Mutating a nanobody against a polymerase beta nucleotidyltransferase domain

The target was a polymerase beta nucleotidyltransferase domain-containing protein from Pseudomonadota.

Target sequence: MDNTLELLKSALQNMPDLELAVLVGSRATDTARDQSDWDIAIRWQKQLDALARLEQSERLKQKITACSGIHPDRIDLIDMTAARLAMRALIAEEGLILKVDDTLAWFHYLSQTWAELEDYYWRKQHAA

Starting nanobody, numbered sequentially rather than by an antibody scheme: EVQLVESGGGLVQAGGSLRLSCVASGITISNNILAWYRQPPGNERDWVATIWRDITKYADSVKGRFTVSRDNAKNTLYLQMNSLEPEDTATYYCWDVDVEIWGQGTLVTVSS

Predicted starting complex, target first:
């Protein structure tokens, strides 16, 4: 059995500034090919500025590789705070939770995403 | 004070073997995620192998030739390198993933 997912979870747990990490894409939906990227949606604690976020992203990729053996070129980190509604909905619908620092954070994410999605569809129905 | 100190590097002919050691002090490494990296001359640091409890993982380029192991009584991480090739020439570093410290490195040179 391949331990890669378990080791990936360990890497994410070893990153204390990381609030949420959610696996998305083909590896989350069990449709991955051998060379498929590991698409990981992440959210950092709120006090990081842009430079600090970039530095922490590189540090996180290094931990992921060290723990799991996933090559850095195959790691795609998706910033949840910059993601558009379509991506946020995908994370909520299909995402596999790898780390959640505060369980309320995930529930709030789900609640807000579903509310925004409902509002989006209502506006689309009544547009024009 | 937490330190990792690598040793065992040197000059070896292609096809040869070396055993690297990484001795930890100031921490107990028995449950930590430990990794070996290498930095070939003029290149970036590349992941080589990882050990965590009973789980080991290897980069494709070293699989079958290198073996990572740990002696908890000696607080020491090992890398057994067999069938060495010139492209294995690098400075080898150990890294404790949990506390995020690097060793100073030990140079391995593989001559043809």
């Amino acid at each position: 059995m391949d331990n890669t997912l378990e080791l990936l979870k360990s890497a994410l747990q070893n990153m204390p500034d990381l609030e949420l990490a959610v696996l998305v894409g083909s590896r989350a939906t069990d449709t991955a090919r051998d060379q498929s990227d590991w698409d990981i949606a992440i959210r950092w604690q709120k006090q990081l500025d842009a430079l600090a976020r970039l530095e922490q992203s590189e540090r996180l990729k290094q931990k992921i590789t060290a723990c799991s053996g996933i090559h850095p070129d195959r790691i795609d980190l998706i910033d949840m705070t910059a993601a558009r509604l379509a991506m946020r909905a995908l994370i909520a619908e299909e995402g596999l939770i790898l780390k959640v620092d505060d369980t309320l954070a995930w529930f709030h994410y789900l609640s807000q995403t579903w509310a925004e999605l409902e509002d989006y569809y209502w506006r689309k129905q009544h547009a024009a | 004070e937490v330190q990792l100190v690598e040793s065992g590097g040197g000059l070896v002919q292609a096809g040869g073997s070396l055993r690297l050691s990484c001795v930890a002090s100031g921490i107990t490494i028995s449950n930590n995620i430990l990794a070996w990296y290498r930095q070939p001359p003029g290149n970036e640091r590349d992941w080589v192998a990882t050990i965590w409890r009973d789980i080991t993982k290897y980069a494709d380029s070293v699989k079958g030739r290198f073996t990572v192991s740990r002696d908890n009584a000696k607080n020491t991480l090992y890398l057994q390198m067999n069938s060495l090739e010139p492209e294995d020439t690098a400075t080898y570093y150990c890294w404790d993933v949990d506390v995020e410290i690097w060793g100073q490195g030990t140079l391995v040179t593989v001559s043809s």

All structures and binding effects here were computed, not measured, and may be mistaken.

The first variant, T to S at position 50 in the binder's CDR2, was predicted to form a tighter complex than the starting design. Threonine had packed against target A66 and hydrogen-bonded to its backbone. Serine kept only the bond, and binder K57 lost its salt bridge to target D2, so the contacts did not explain the gain. This variant became the parent sequence.

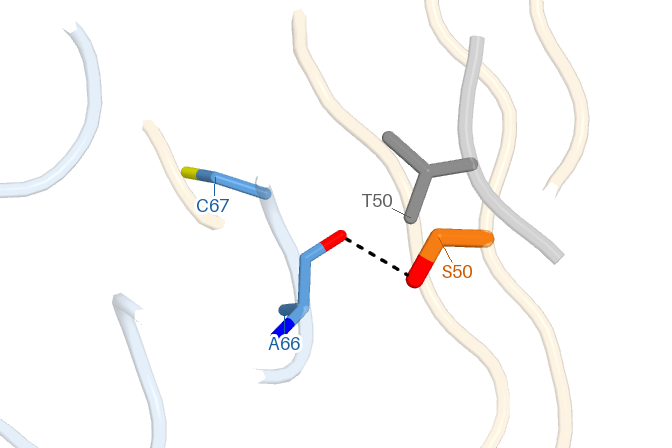
T to S at position 50 beside target A66 and C67, with the old side chain gray, the new one orange and target residues blue. In every panel, a dashed line is a polar contact in that particular model; the text goes by what most predictions agree on, which may be fewer bonds.

With S to Q at position 50, the binder was predicted to be far weaker than the parent sequence. No reliable pose emerged. Glutamine can also hydrogen-bond, but it was probably too long for a site so near the target's backbone.

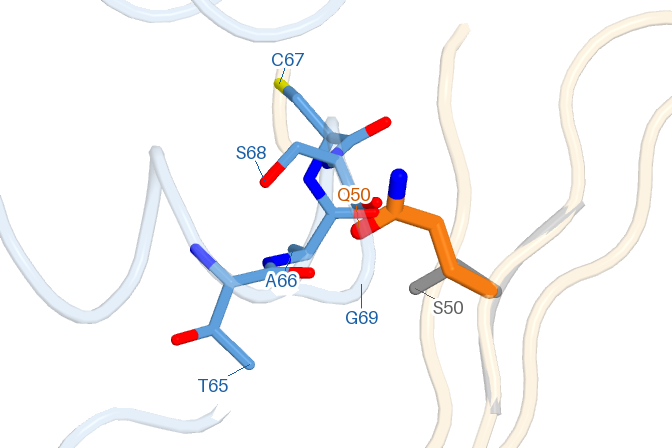
S to Q at position 50, overlaid on the parent's pose, near target T65 through G69.

After I to N at position 33 in CDR1, predicted affinity improved. Isoleucine had rested against target C67. Asparagine kept that contact and added a hydrogen bond to target S10, while binder W52 gained packing on target E6 and S10. A polar group within reach of the serine hydroxyl plausibly helped, and the mutation joined S50 in the parent sequence.

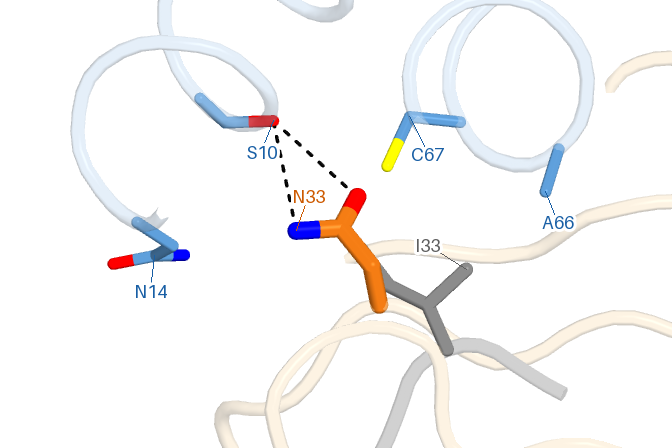
I to N at position 33, with target S10, N14, A66 and C67.

When W was changed to E at position 52 in CDR2, modelled engagement with the target faded sharply. Tryptophan had covered target E6, L7 and S10, whereas the variant could not be placed with confidence. Glutamate presumably gave up the broad surface against the leucine and brought a like charge near E6.

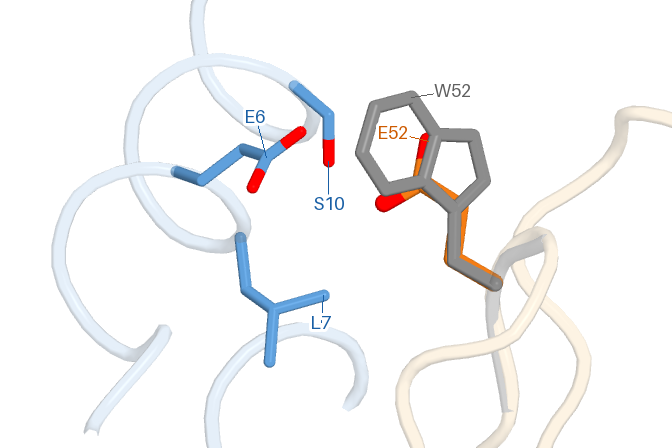
W to E at position 52, overlaid on the parent's pose, with target E6, L7 and S10.

The complex bearing V to Y at position 97 in CDR3 was predicted to be much looser than the parent's. Valine had nestled against target K63, A66 and C67. Tyrosine yielded no dependable pose, suggesting that this spot on the helix had no room for a ring.

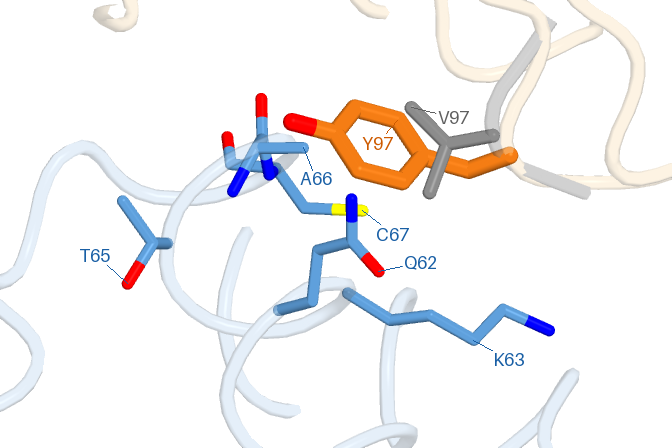
V to Y at position 97, overlaid on the parent's pose, near target K63, A66 and C67.

E to V at position 100, also in CDR3, gave a binder expected to be far weaker. Glutamate had formed salt bridges with target R59 and K63. Uncharged valine cannot pair with either, which probably explains why no convincing complex was found.

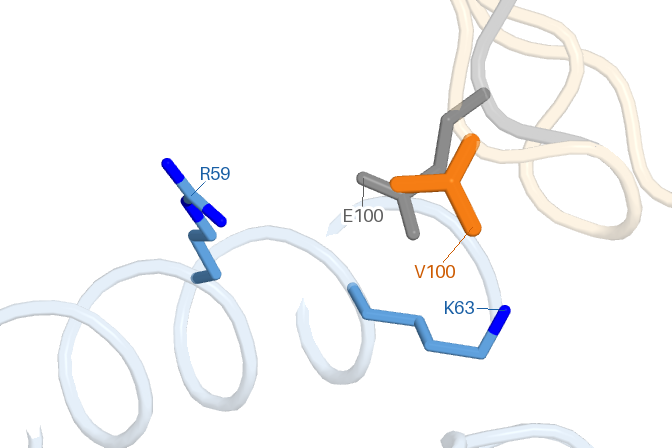
E to V at position 100, with target R59 and K63.

Predicted affinity fell steeply after I to R at position 55 in CDR2. Isoleucine had packed on target N3 and L7, which arginine only grazed. A flexible, charged side chain seemed a poor cover for the leucine.

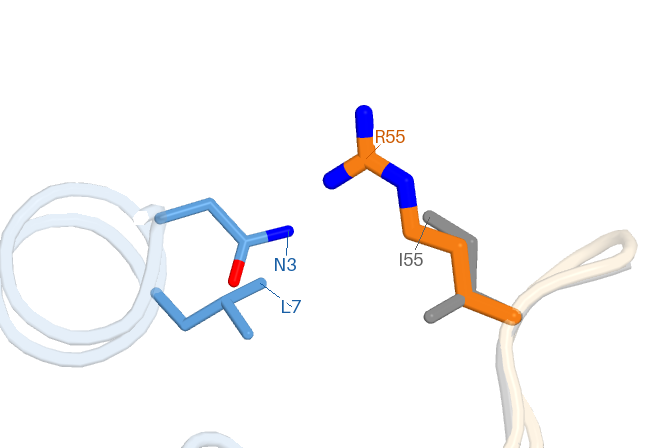
I to R at position 55, with the parent overlaid on the new pose, near target N3 and L7.

With R to H at position 53 in CDR2, modelled engagement held steady. Arginine had only brushed target E6, and histidine made no consistent contact, so there was apparently little to lose. The parent sequence was kept.

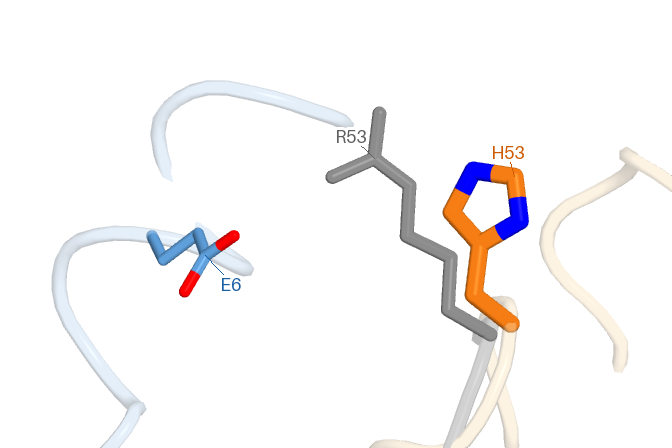
R to H at position 53, with target E6.

The complex bearing R to S at position 53 was predicted to be about as tight as the parent's. Serine lay at the fringe of target S10. Binder N33 lost its hydrogen bond to that residue and its packing on target C67, but binder W52 gained a bond to S10, perhaps compensating. Neither mutation at position 53 was carried forward.

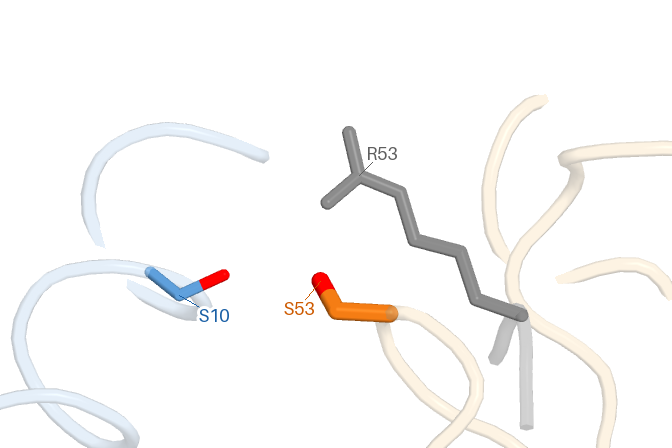
R to S at position 53, with the parent overlaid on the new pose, near target S10.

I to H at position 55 left the binder on par with the parent sequence in the predictions. Histidine preserved the packing on target N3 and L7 and added a hydrogen bond to N3. Its ring evidently could stand in for isoleucine, but the extra bond brought no clear advantage, and I55 stayed.

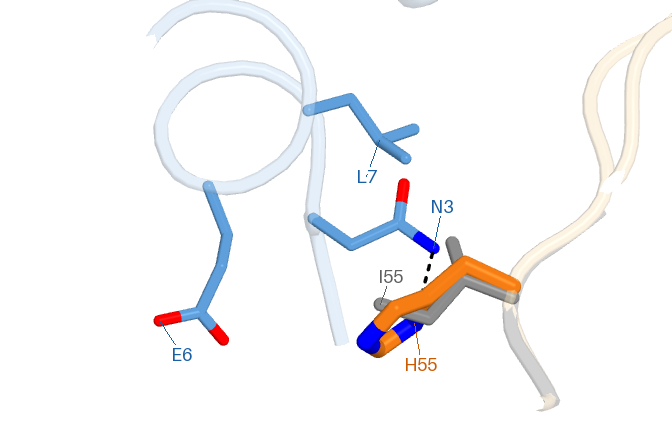
I to H at position 55, with target N3, E6 and L7.

After D to L at position 98 in CDR3, computed affinity was essentially unchanged. Aspartate had both packed on target N14 and hydrogen-bonded to it. Leucine kept the packing, and neighboring binder V97 gained a backbone hydrogen bond to target K63, which may have offset the loss. D98 was retained.

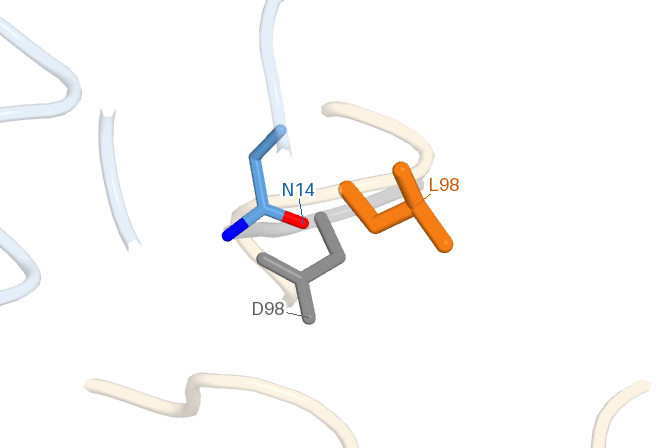
D to L at position 98, with target N14.

With S to Y at position 50, predicted engagement dropped drastically. As with glutamine, no trustworthy pose was found. Tyrosine has a hydroxyl too, but at the end of a bulky ring that probably could not fit where serine had bonded to the backbone of target A66.

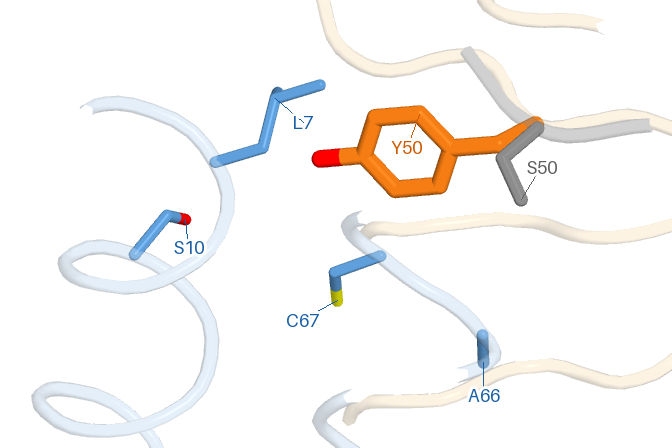
S to Y at position 50, overlaid on the parent's pose, with target L7, S10, A66 and C67.

The complex bearing N to A at position 33 was predicted to be looser than the parent's. Alanine lost the hydrogen bond to target S10 and scarcely reached C67, and binder D98 lost its bond to target N14. Taken with the isoleucine result, this suggested that the position benefits from both reach and polarity.

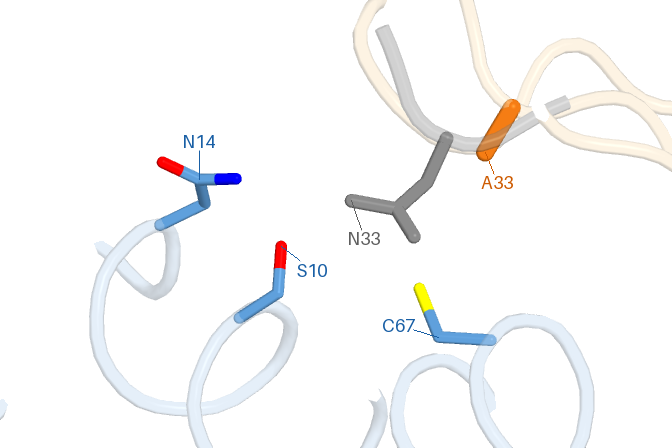
N to A at position 33, with target S10, N14 and C67.

I to T at position 55 gave a binder predicted to be weaker than the parent sequence. The shorter threonine made only glancing contact with target N3 and L7, and binder N33 lost its bond to target S10. Across the residues tried at position 55, sustained packing appeared to matter more than polarity.

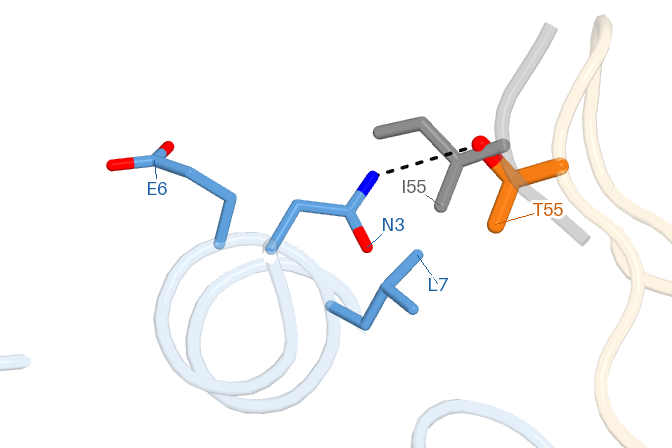
I to T at position 55, with target N3, E6 and L7.

Modelled affinity was reduced after A to I at position 35 in CDR1. Alanine had hardly reached target A66, and isoleucine packed against it. However, binder Y37 lost its own packing on A66, and binder W52 lost its packing on target E6 and L7. The added bulk may have shifted the binder, buying a local contact at the expense of better ones.

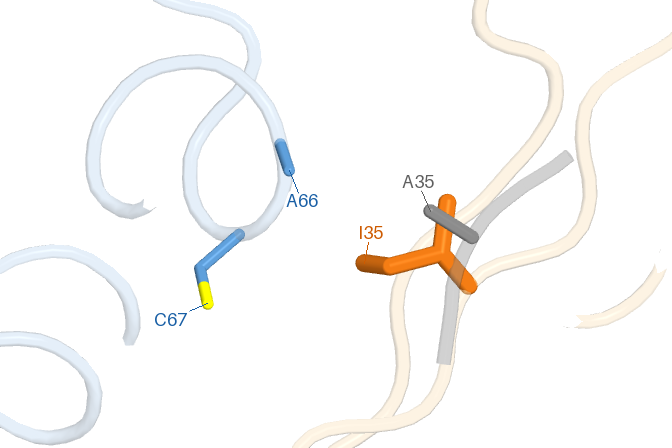
A to I at position 35, with target A66 and C67.

With W to L at position 95 in CDR3, predicted engagement intensified. Tryptophan had packed on target Q62 and A66, while leucine only skimmed A66, and binder S50 gained packing on target C67. Removing bulk may have let the binder settle against this helix, although the contacts alone did not account for the improvement. The mutation was kept.

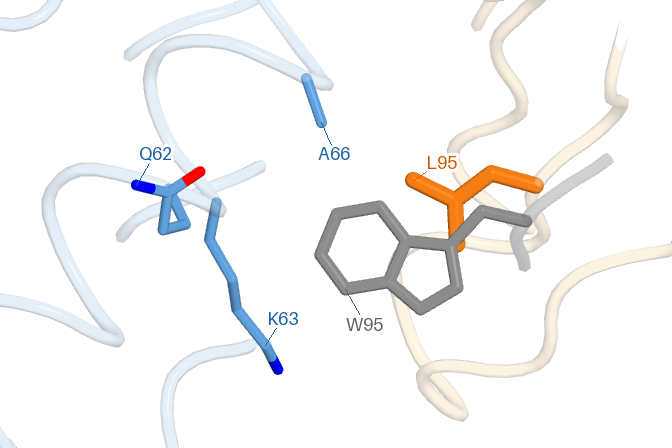
W to L at position 95, with target Q62, K63 and A66.

The best design therefore combined T to S at position 50, I to N at position 33 and W to L at position 95. It was predicted to bind far better than the starting nanobody, with moderate confidence in the modelled interface.

Final sequence: EVQLVESGGGLVQAGGSLRLSCVASGITISNNNLAWYRQPPGNERDWVASIWRDITKYADSVKGRFTVSRDNAKNTLYLQMNSLEPEDTATYYCLDVDVEIWGQGTLVTVSS

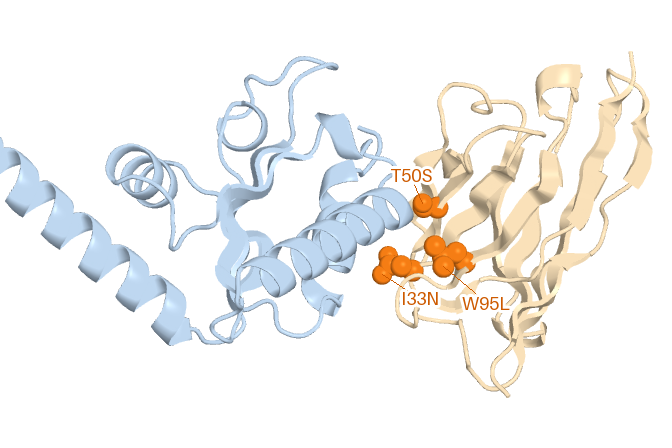
The final complex, with the target pale blue, the binder pale orange and side chains that differ from the start shown as orange spheres.

Against the target helix carrying A66 and C67, the predictions favored modest side chains on the binder: serine at 50 to bond to the backbone, valine at 97, alanine at 35, and leucine over tryptophan at 95. Every enlargement tried at positions 35, 50 and 97 was unfavorable. Binder framework residues Y37 and W47 also packed here, and binder K57 paired with target D2, but none of these was varied.

Around target L7, the predictions favored substantial packing, from tryptophan at binder position 52 and isoleucine or histidine at 55. They also favored asparagine at 33, linking target S10 and C67, and glutamate at 100, facing target R59 and K63. Positions 53 and 98 tolerated the changes tried. The modelled results argued against crowding A66 and C67, placing charged residues over L7, shortening the side chains at 33 or 55, and giving up the negative charge at 100.